# Side chains at a minibinder's interface with a PIN domain

The target is a PIN domain protein from Candidatus Methanofastidiosa, and the binder is a 71-residue minibinder.

Target sequence: MFGFIDTIVISETYFNYIKILASDKFGLSLLEVVTTLKKNPDLLETIDIDPVDKLFEIDNIRLLTVNNQKDIKEFIAKYKLLPNDAIHAACCKEYNVINIATNDSDFNRVDFLNTWSP

Starting binder: SKAFIQFMKSLGKKIVADIDDDDDDEVNKYLDEIAKLVEELAEEDDDDEAERIALKLLKALIGLVPALERR

Structure prediction before any mutation:
């Protein structure tokens, strides 16, 4: 079950690619892309996001989604994190990210992370 | 977001490490660009600029896919 971190990272990757393609194709800023697509959802038919799927397949990329549901559950319990924050911490552990910039003091409880206030 | 930026950095590093030198000039062009962007992203302290670099990295990574399929 890869739902939380899989959904968050995958969703952002698809969305950022959509923004890149729409910006290039329609000459829009990132803000204009969101507004335009909300008003004209049929425009998504002209944007091919299949390359993102192929990107995830290049080099056994399924290992980059949170495959360890136990880490998410453990971090909720151990660090008193709400699920989305636990997913981010679990992703940090999997990719060996130790420095995060956040105003959320809840991450101060995570012993393998160094938090920095923006 | 921060999660996306870290994903791009990690994926870029993994791709460059796993797909070493290649006989295809187009593949190597993308690998060189990806390696350069990973280094720039690692050194960038400004969140907005890091996101811009991460978007360029996403574009280069996706560009690599058809080059690999053609070789």
């Amino acid at each position: 079950m890869f739902g939380f971190i899989d959904t968050i990272v995958i969703s952002e990757t698809y969305f950022n690619y959509i923004k890149i393609l729409a910006s290039d194709k329609f000459g829009l800023s990132l803000l204009e892309v969101v507004t335009t697509l909300k008003k004209n959802p049929d425009l998504l038919e002209t944007i091919d996001i299949d390359p993102v799927d192929k990107l995830f397949e290049i080099d056994n990329i399924r290992l980059l989604t949170v495959n360890n549901q136990k880490d998410i559950k453990e971090f909720i319990a151990k660090y008193k994190l709400l699920p989305n924050d636990a997913i981010h911490a679990a992703c940090c552990k999997e990719y060996n990210v130790i420095n995060i910039a956040t105003n959320d003091s809840d991450f101060n409880r995570v012993d393998f992370l160094n938090t920095w206030s923006p | 977001s921060k999660a996306f930026i870290q994903f791009m950095k990690s994926l870029g590093k993994k791709i460059v490490a796993d797909i070493d030198d290649d006989d295809d000039d187009e593949v190597n062009k993308y690998l060189d660009e990806i390696a350069k962007l990973v280094e720039e992203l690692a050194e960038e302290d400004d969140d907005d600029e890091a996101e811009r670099i991460a978007l360029k990295l996403l574009k280069a990574l996706i560009g690599l896919v058809p080059a690999l399929e053609r070789r």

The site lay mainly on helices, around target residues V9 to D24 and P51 to I61, and the binder met it with helices 1 and 3. All structures and effects below were computed from models of the interface, not measured. Each mutant was compared with the parent, the best design up to that point. Swaps always refer to the binder.

## 1. L58->I, L68->H and E69->K

Together, these swaps weakened predicted binding and left no reliable pose. In the parent, binder L58 lay against target N16, Y17 and I20, L68 grazed target I58, and E69 paired with target K54. A lysine at 69 might repel K54, but no single swap could be blamed.

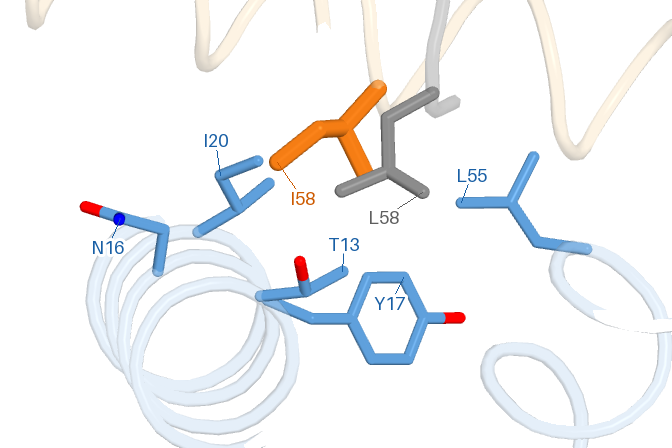
L58->I beside target N16, Y17 and I20, with the old side chain gray, the new one orange and target residues blue. Throughout, dashed lines are the polar contacts of just the one model drawn; the description keeps to bonds found in a majority of the models.

## 2. Q6->N, L11->M and E51->Y

The calculation favored this trio, which became the parent. Binder Q6 and E51 had lacked stable contacts. Now N6 hydrogen-bonded to target T102 and touched P118, while Y51 hydrogen-bonded to target N16 and K19. Binder M11 kept leucine's contacts with target L55 and I61 and added D59. The broader interface probably helped, though no swap was isolated.

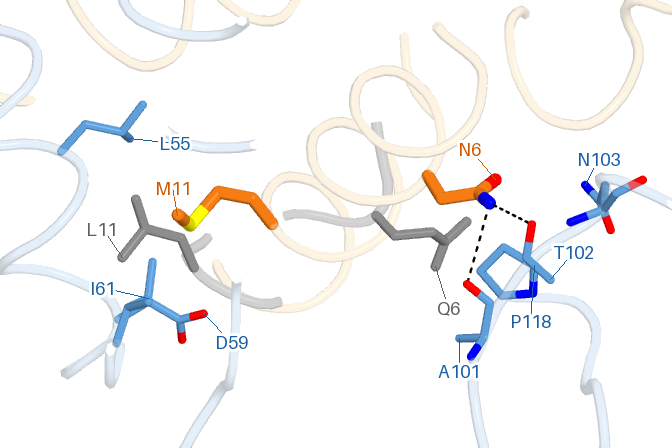
L11->M and Q6->N with target L55, D59, I61, T102 and P118.

## 3. A3->L and L58->A

This pair was expected to reduce affinity. Binder L3 reached beyond target H88 to I8 and F107. A58, however, only brushed target I20, where leucine had covered T13, N16, Y17 and I20. Lost packing at 58 may have outweighed any gain at 3.

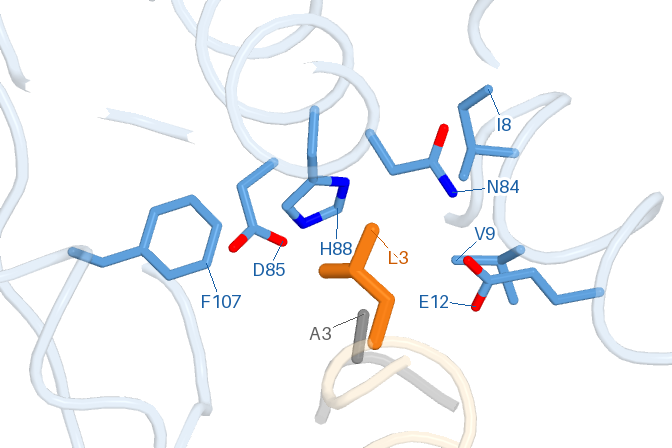
A3->L near target I8, H88 and F107.

## 4. K13->Y and L55->F

Predicted binding was weaker with these swaps. Binder K13 had hydrogen-bonded to the backbone of target P118, whereas tyrosine found no lasting partner. Binder F55 added target K19 and L30 to leucine's contacts, but nearby Y51 lost its bond to K19 and gained one to target E12. Either swap could have been responsible.

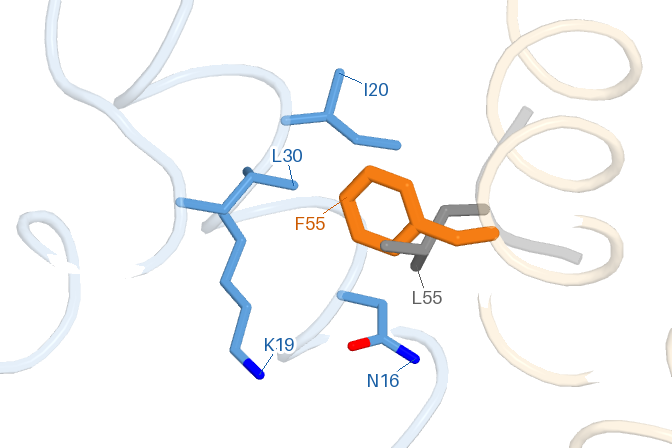
L55->F among target N16, K19, I20 and L30.

## 5. I62->L

Leucine at 62 was disfavored by the calculation. It retained isoleucine's contacts with target Y17, V52 and L55 and added P51, so the contacts did not explain the result. Perhaps isoleucine's branching, closer to the backbone, suited this hydrophobic patch better.

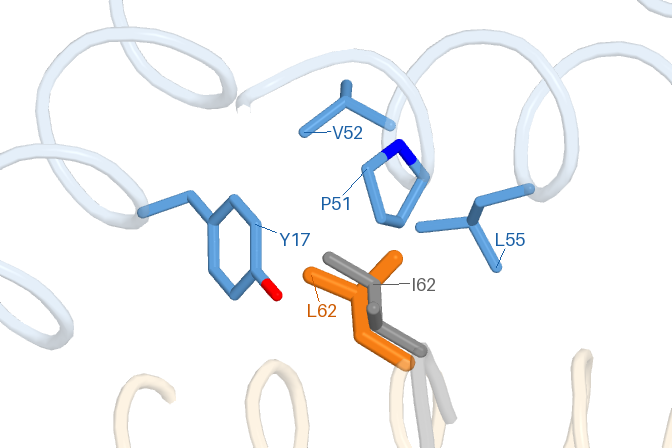
I62->L against target Y17, P51, V52 and L55.

## 6. A3->F

Predicted binding was essentially unchanged, and the parent kept alanine. The ring extended binder position 3 from target H88 to I100, T102 and F107, yet the extra contacts brought no clear benefit.

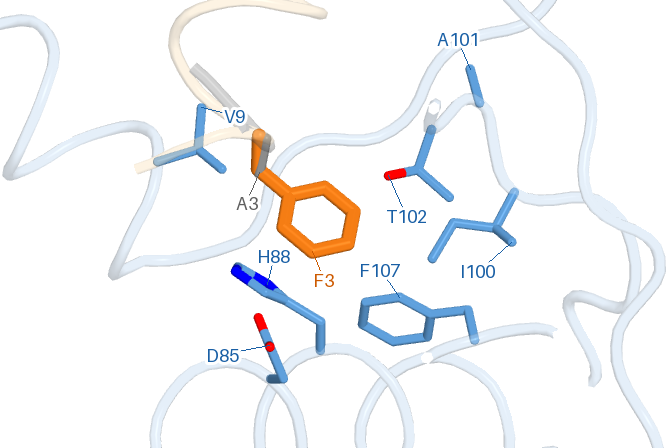
A3->F with target H88, I100, T102 and F107.

## 7. F4->L and S10->N

These two swaps were expected to reduce affinity. Binder F4 had rested on target E12, T13 and N16. The smaller leucine lost T13, although its backbone bonded to E12. Binder N10 gained contact with target F2 and a hydrogen bond to the A101 backbone. Losing the ring was a plausible cost, but it was not tested alone.

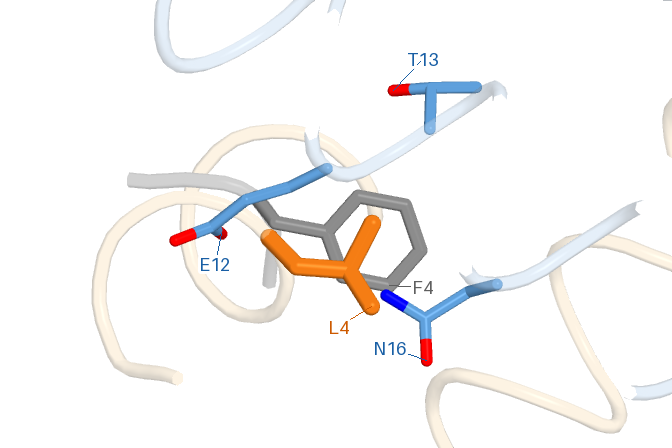
F4->L beside target E12, T13 and N16.

## 8. K2->E

The calculation was indifferent to this swap, so lysine stayed. Binder K2 had only skimmed target D104. Glutamate hydrogen-bonded to target T102 and the backbone of N103 and D104, but it also put negative charge near D104. The two effects may have cancelled.

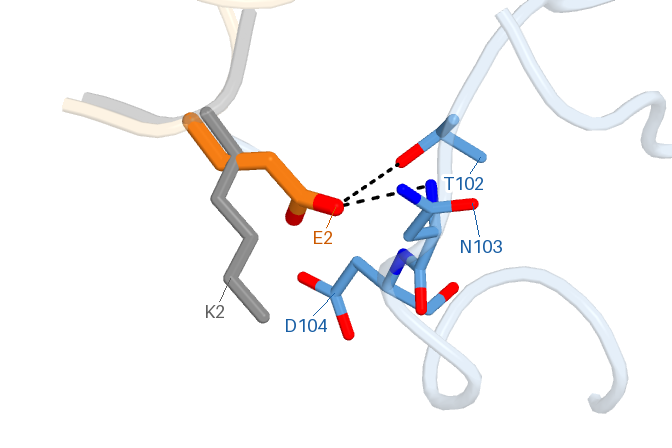
K2->E next to target T102, N103 and D104.

## 9. I62->H

Histidine at 62 weakened predicted binding, and the model could not place the binder with confidence. A polar ring was presumably a poor substitute for isoleucine against target Y17, V52 and L55. Together with the leucine mutant, this suggested a position sensitive to shape and perhaps to polarity.

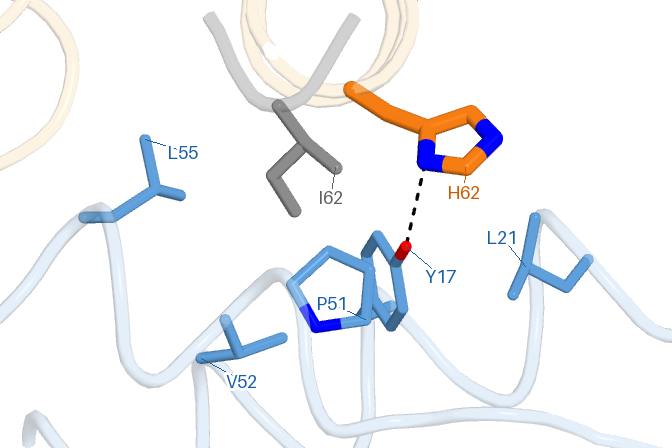
I62->H near target Y17, V52 and L55.

## 10. K14->Q

Expected affinity held about level, and the parent was retained. Glutamine gave up binder K14's salt bridge to target D59 and made only glancing contact, while binder K13 gained packing with target P118. Lysine's bridge apparently contributed little on balance.

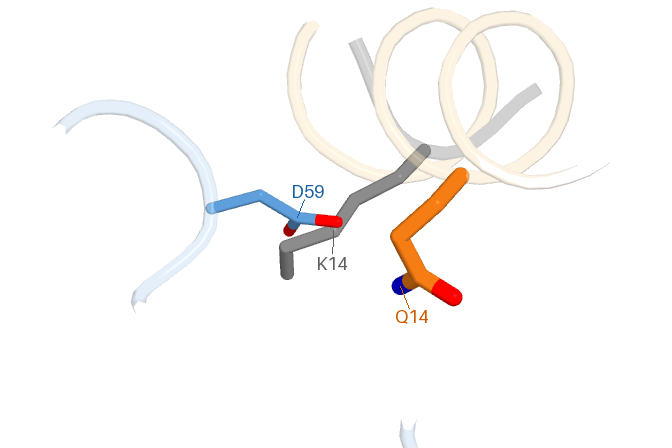
K14->Q beside target D59.

## 11. S1->D and F4->V

This mutant was disfavored, and its pose was uncertain. Binder S1 had hydrogen-bonded to target E12, which aspartate might repel. Valine offered much less surface than binder F4 had laid on target E12, T13 and N16. Either change, or both, could have mattered.

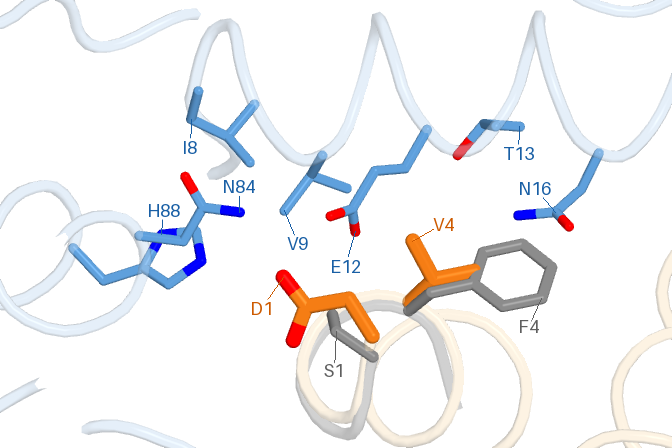
F4->V and S1->D around target E12, T13 and N16.

## 12. K14->R

Predicted binding was stronger with arginine, and this mutant became the parent. The salt bridge to target D59 persisted, while binder K13 gained contact with target P118 and binder V65 with target L55. Since glutamine had matched lysine, charge alone was an unlikely explanation. Arginine's longer reach and flat guanidinium group may have offered better geometry.

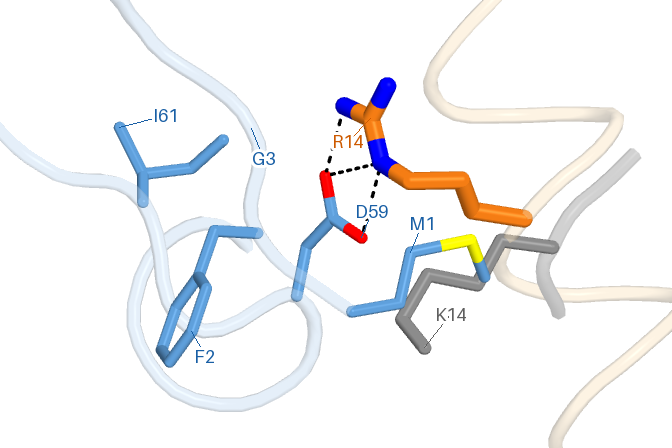
K14->R with target M1, D59 and I61.

## 13. K2->T, N6->L and R14->E

The calculation disfavored this combination. Binder E14 replaced the salt bridge with a like charge near target D59. Binder L6 still touched target T102 and P118 but could not keep asparagine's hydrogen bond, and T2 lost contact with target D104. Binder K13 also let go of P118. With so many losses, the cause could not be singled out.

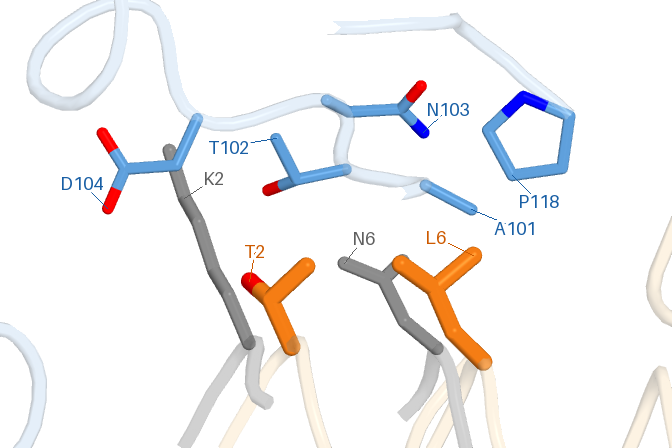
N6->L and K2->T near target T102, N103, D104 and P118.

## 14. K2->L and F4->W

This pair was expected to enhance affinity and was carried forward. Binder L2 lay against target D104, as lysine had. Binder W4 preserved the packing on target E12, T13 and N16 and added a hydrogen bond to T13, which an indole NH can donate and phenylalanine cannot. Binder N6 also gained a bond to target N103. Tryptophan offered an attractive explanation, but leucine may have contributed.

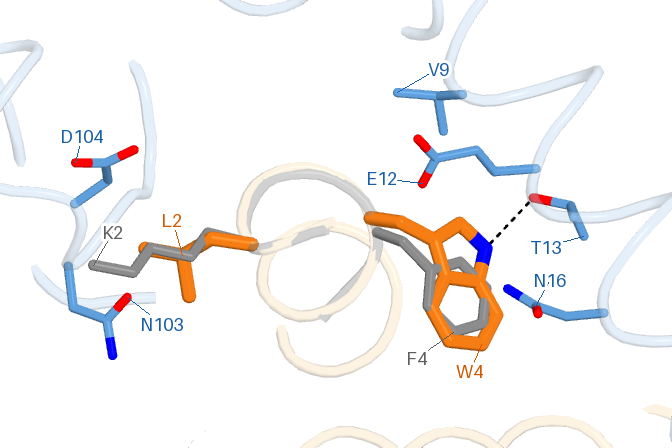
F4->W and K2->L with target E12, T13, N16 and D104.

## 15. R14->W

Tryptophan at 14 gave weaker predicted binding. It traded arginine's salt bridge to target D59 and contact with M1 for packing on G3. Binder N6 and F7 lost contacts too, suggesting that the bulky ring disturbed the seating of helix 1.

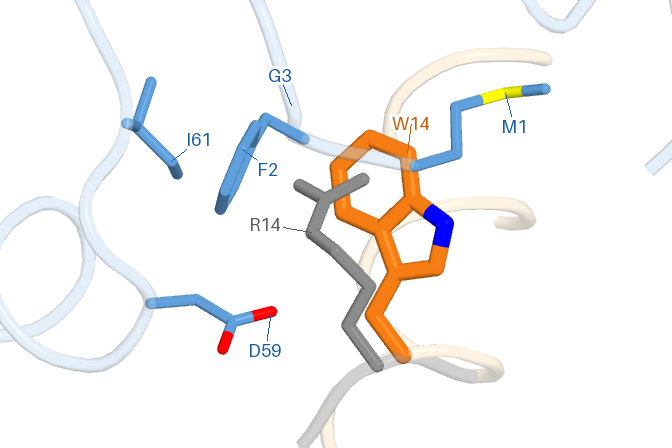
R14->W among target M1, G3 and D59.

## 16. A3->V, L58->E and E69->P

Predicted binding was far weaker, with no dependable pose. Glutamate put charge where binder L58 had met target N16, Y17 and I20. Proline removed the partner of target K54 and could distort helix 3, while valine added bulk where alanine had touched target H88. Their individual shares remained unknown.

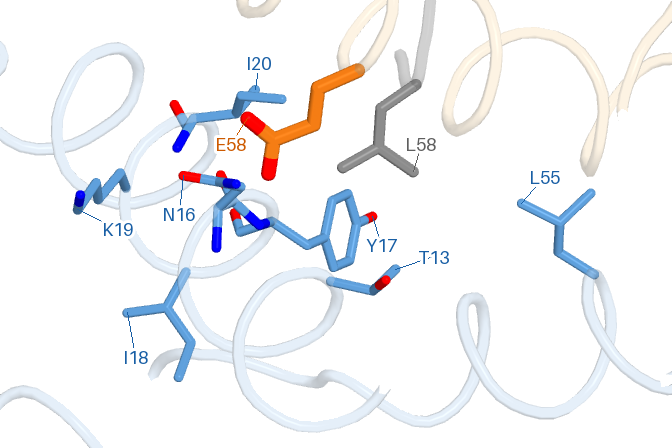
L58->E, laid onto the earlier design's pose, near target N16, Y17 and I20.

## 17. A3->F

On the current parent, this swap was expected to enhance affinity, and it was kept. Binder F3 touched target V9, H88 and F107, where alanine had reached only H88, and binder L58 regained target T13. The same swap had been neutral in mutant 6, before L2, W4 and R14 were present. The new neighbors may have seated the ring differently, a reminder that a swap's effect can depend on its background.

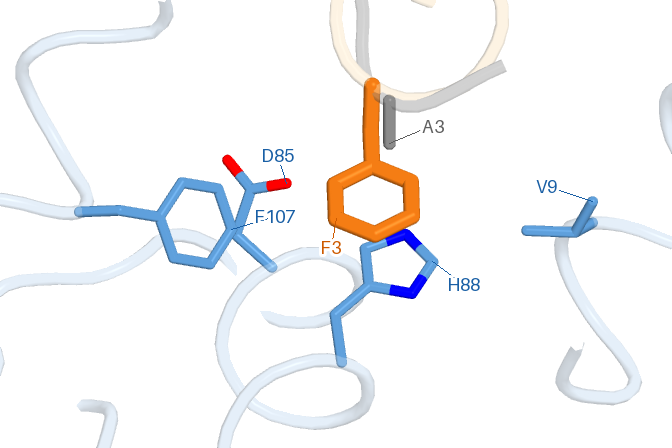
A3->F beside target V9, H88 and F107.

## The resulting design

Mutant 17 was the best overall, with a confidently modelled interface and much stronger predicted binding than the start. It carried K2->L, A3->F, F4->W, Q6->N, L11->M, K14->R and E51->Y.

Final binder: SLFWINFMKSMGKRIVADIDDDDDDEVNKYLDEIAKLVEELAEEDDDDEAYRIALKLLKALIGLVPALERR

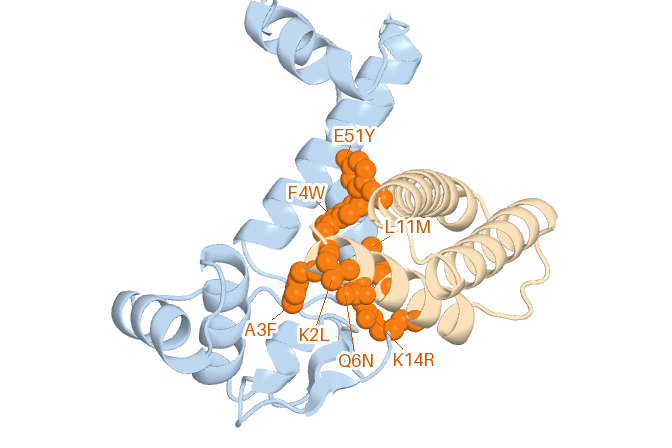
The final complex, with the target pale blue, the binder pale orange and side chains that differ from the start as orange spheres.

## What this target wants from a binder

On binder helix 1, the predictions favored a large aromatic at 4 over target E12, T13 and N16, and arginine at 14 facing target D59. Phenylalanine at 3, against target H88 and F107, helped only in the later background. Binder F7, never varied, covered target V9 and F56.

On helix 3, they favored retaining leucine at 58 against target Y17 and I20, and isoleucine at 62 beside Y17. Binder N6 and Y51 supplied hydrogen bonds to target T102 and N16, and M11 met target L55, though these three were favored only as a group.

The calculation disfavored leucine or histidine at 62 and tryptophan at 14. Evidence from combined swaps also argued against shrinking 4 or 58, burying charge at 58, and placing acids opposite target E12 or D59. Additional contacts alone did not ensure stronger predicted binding.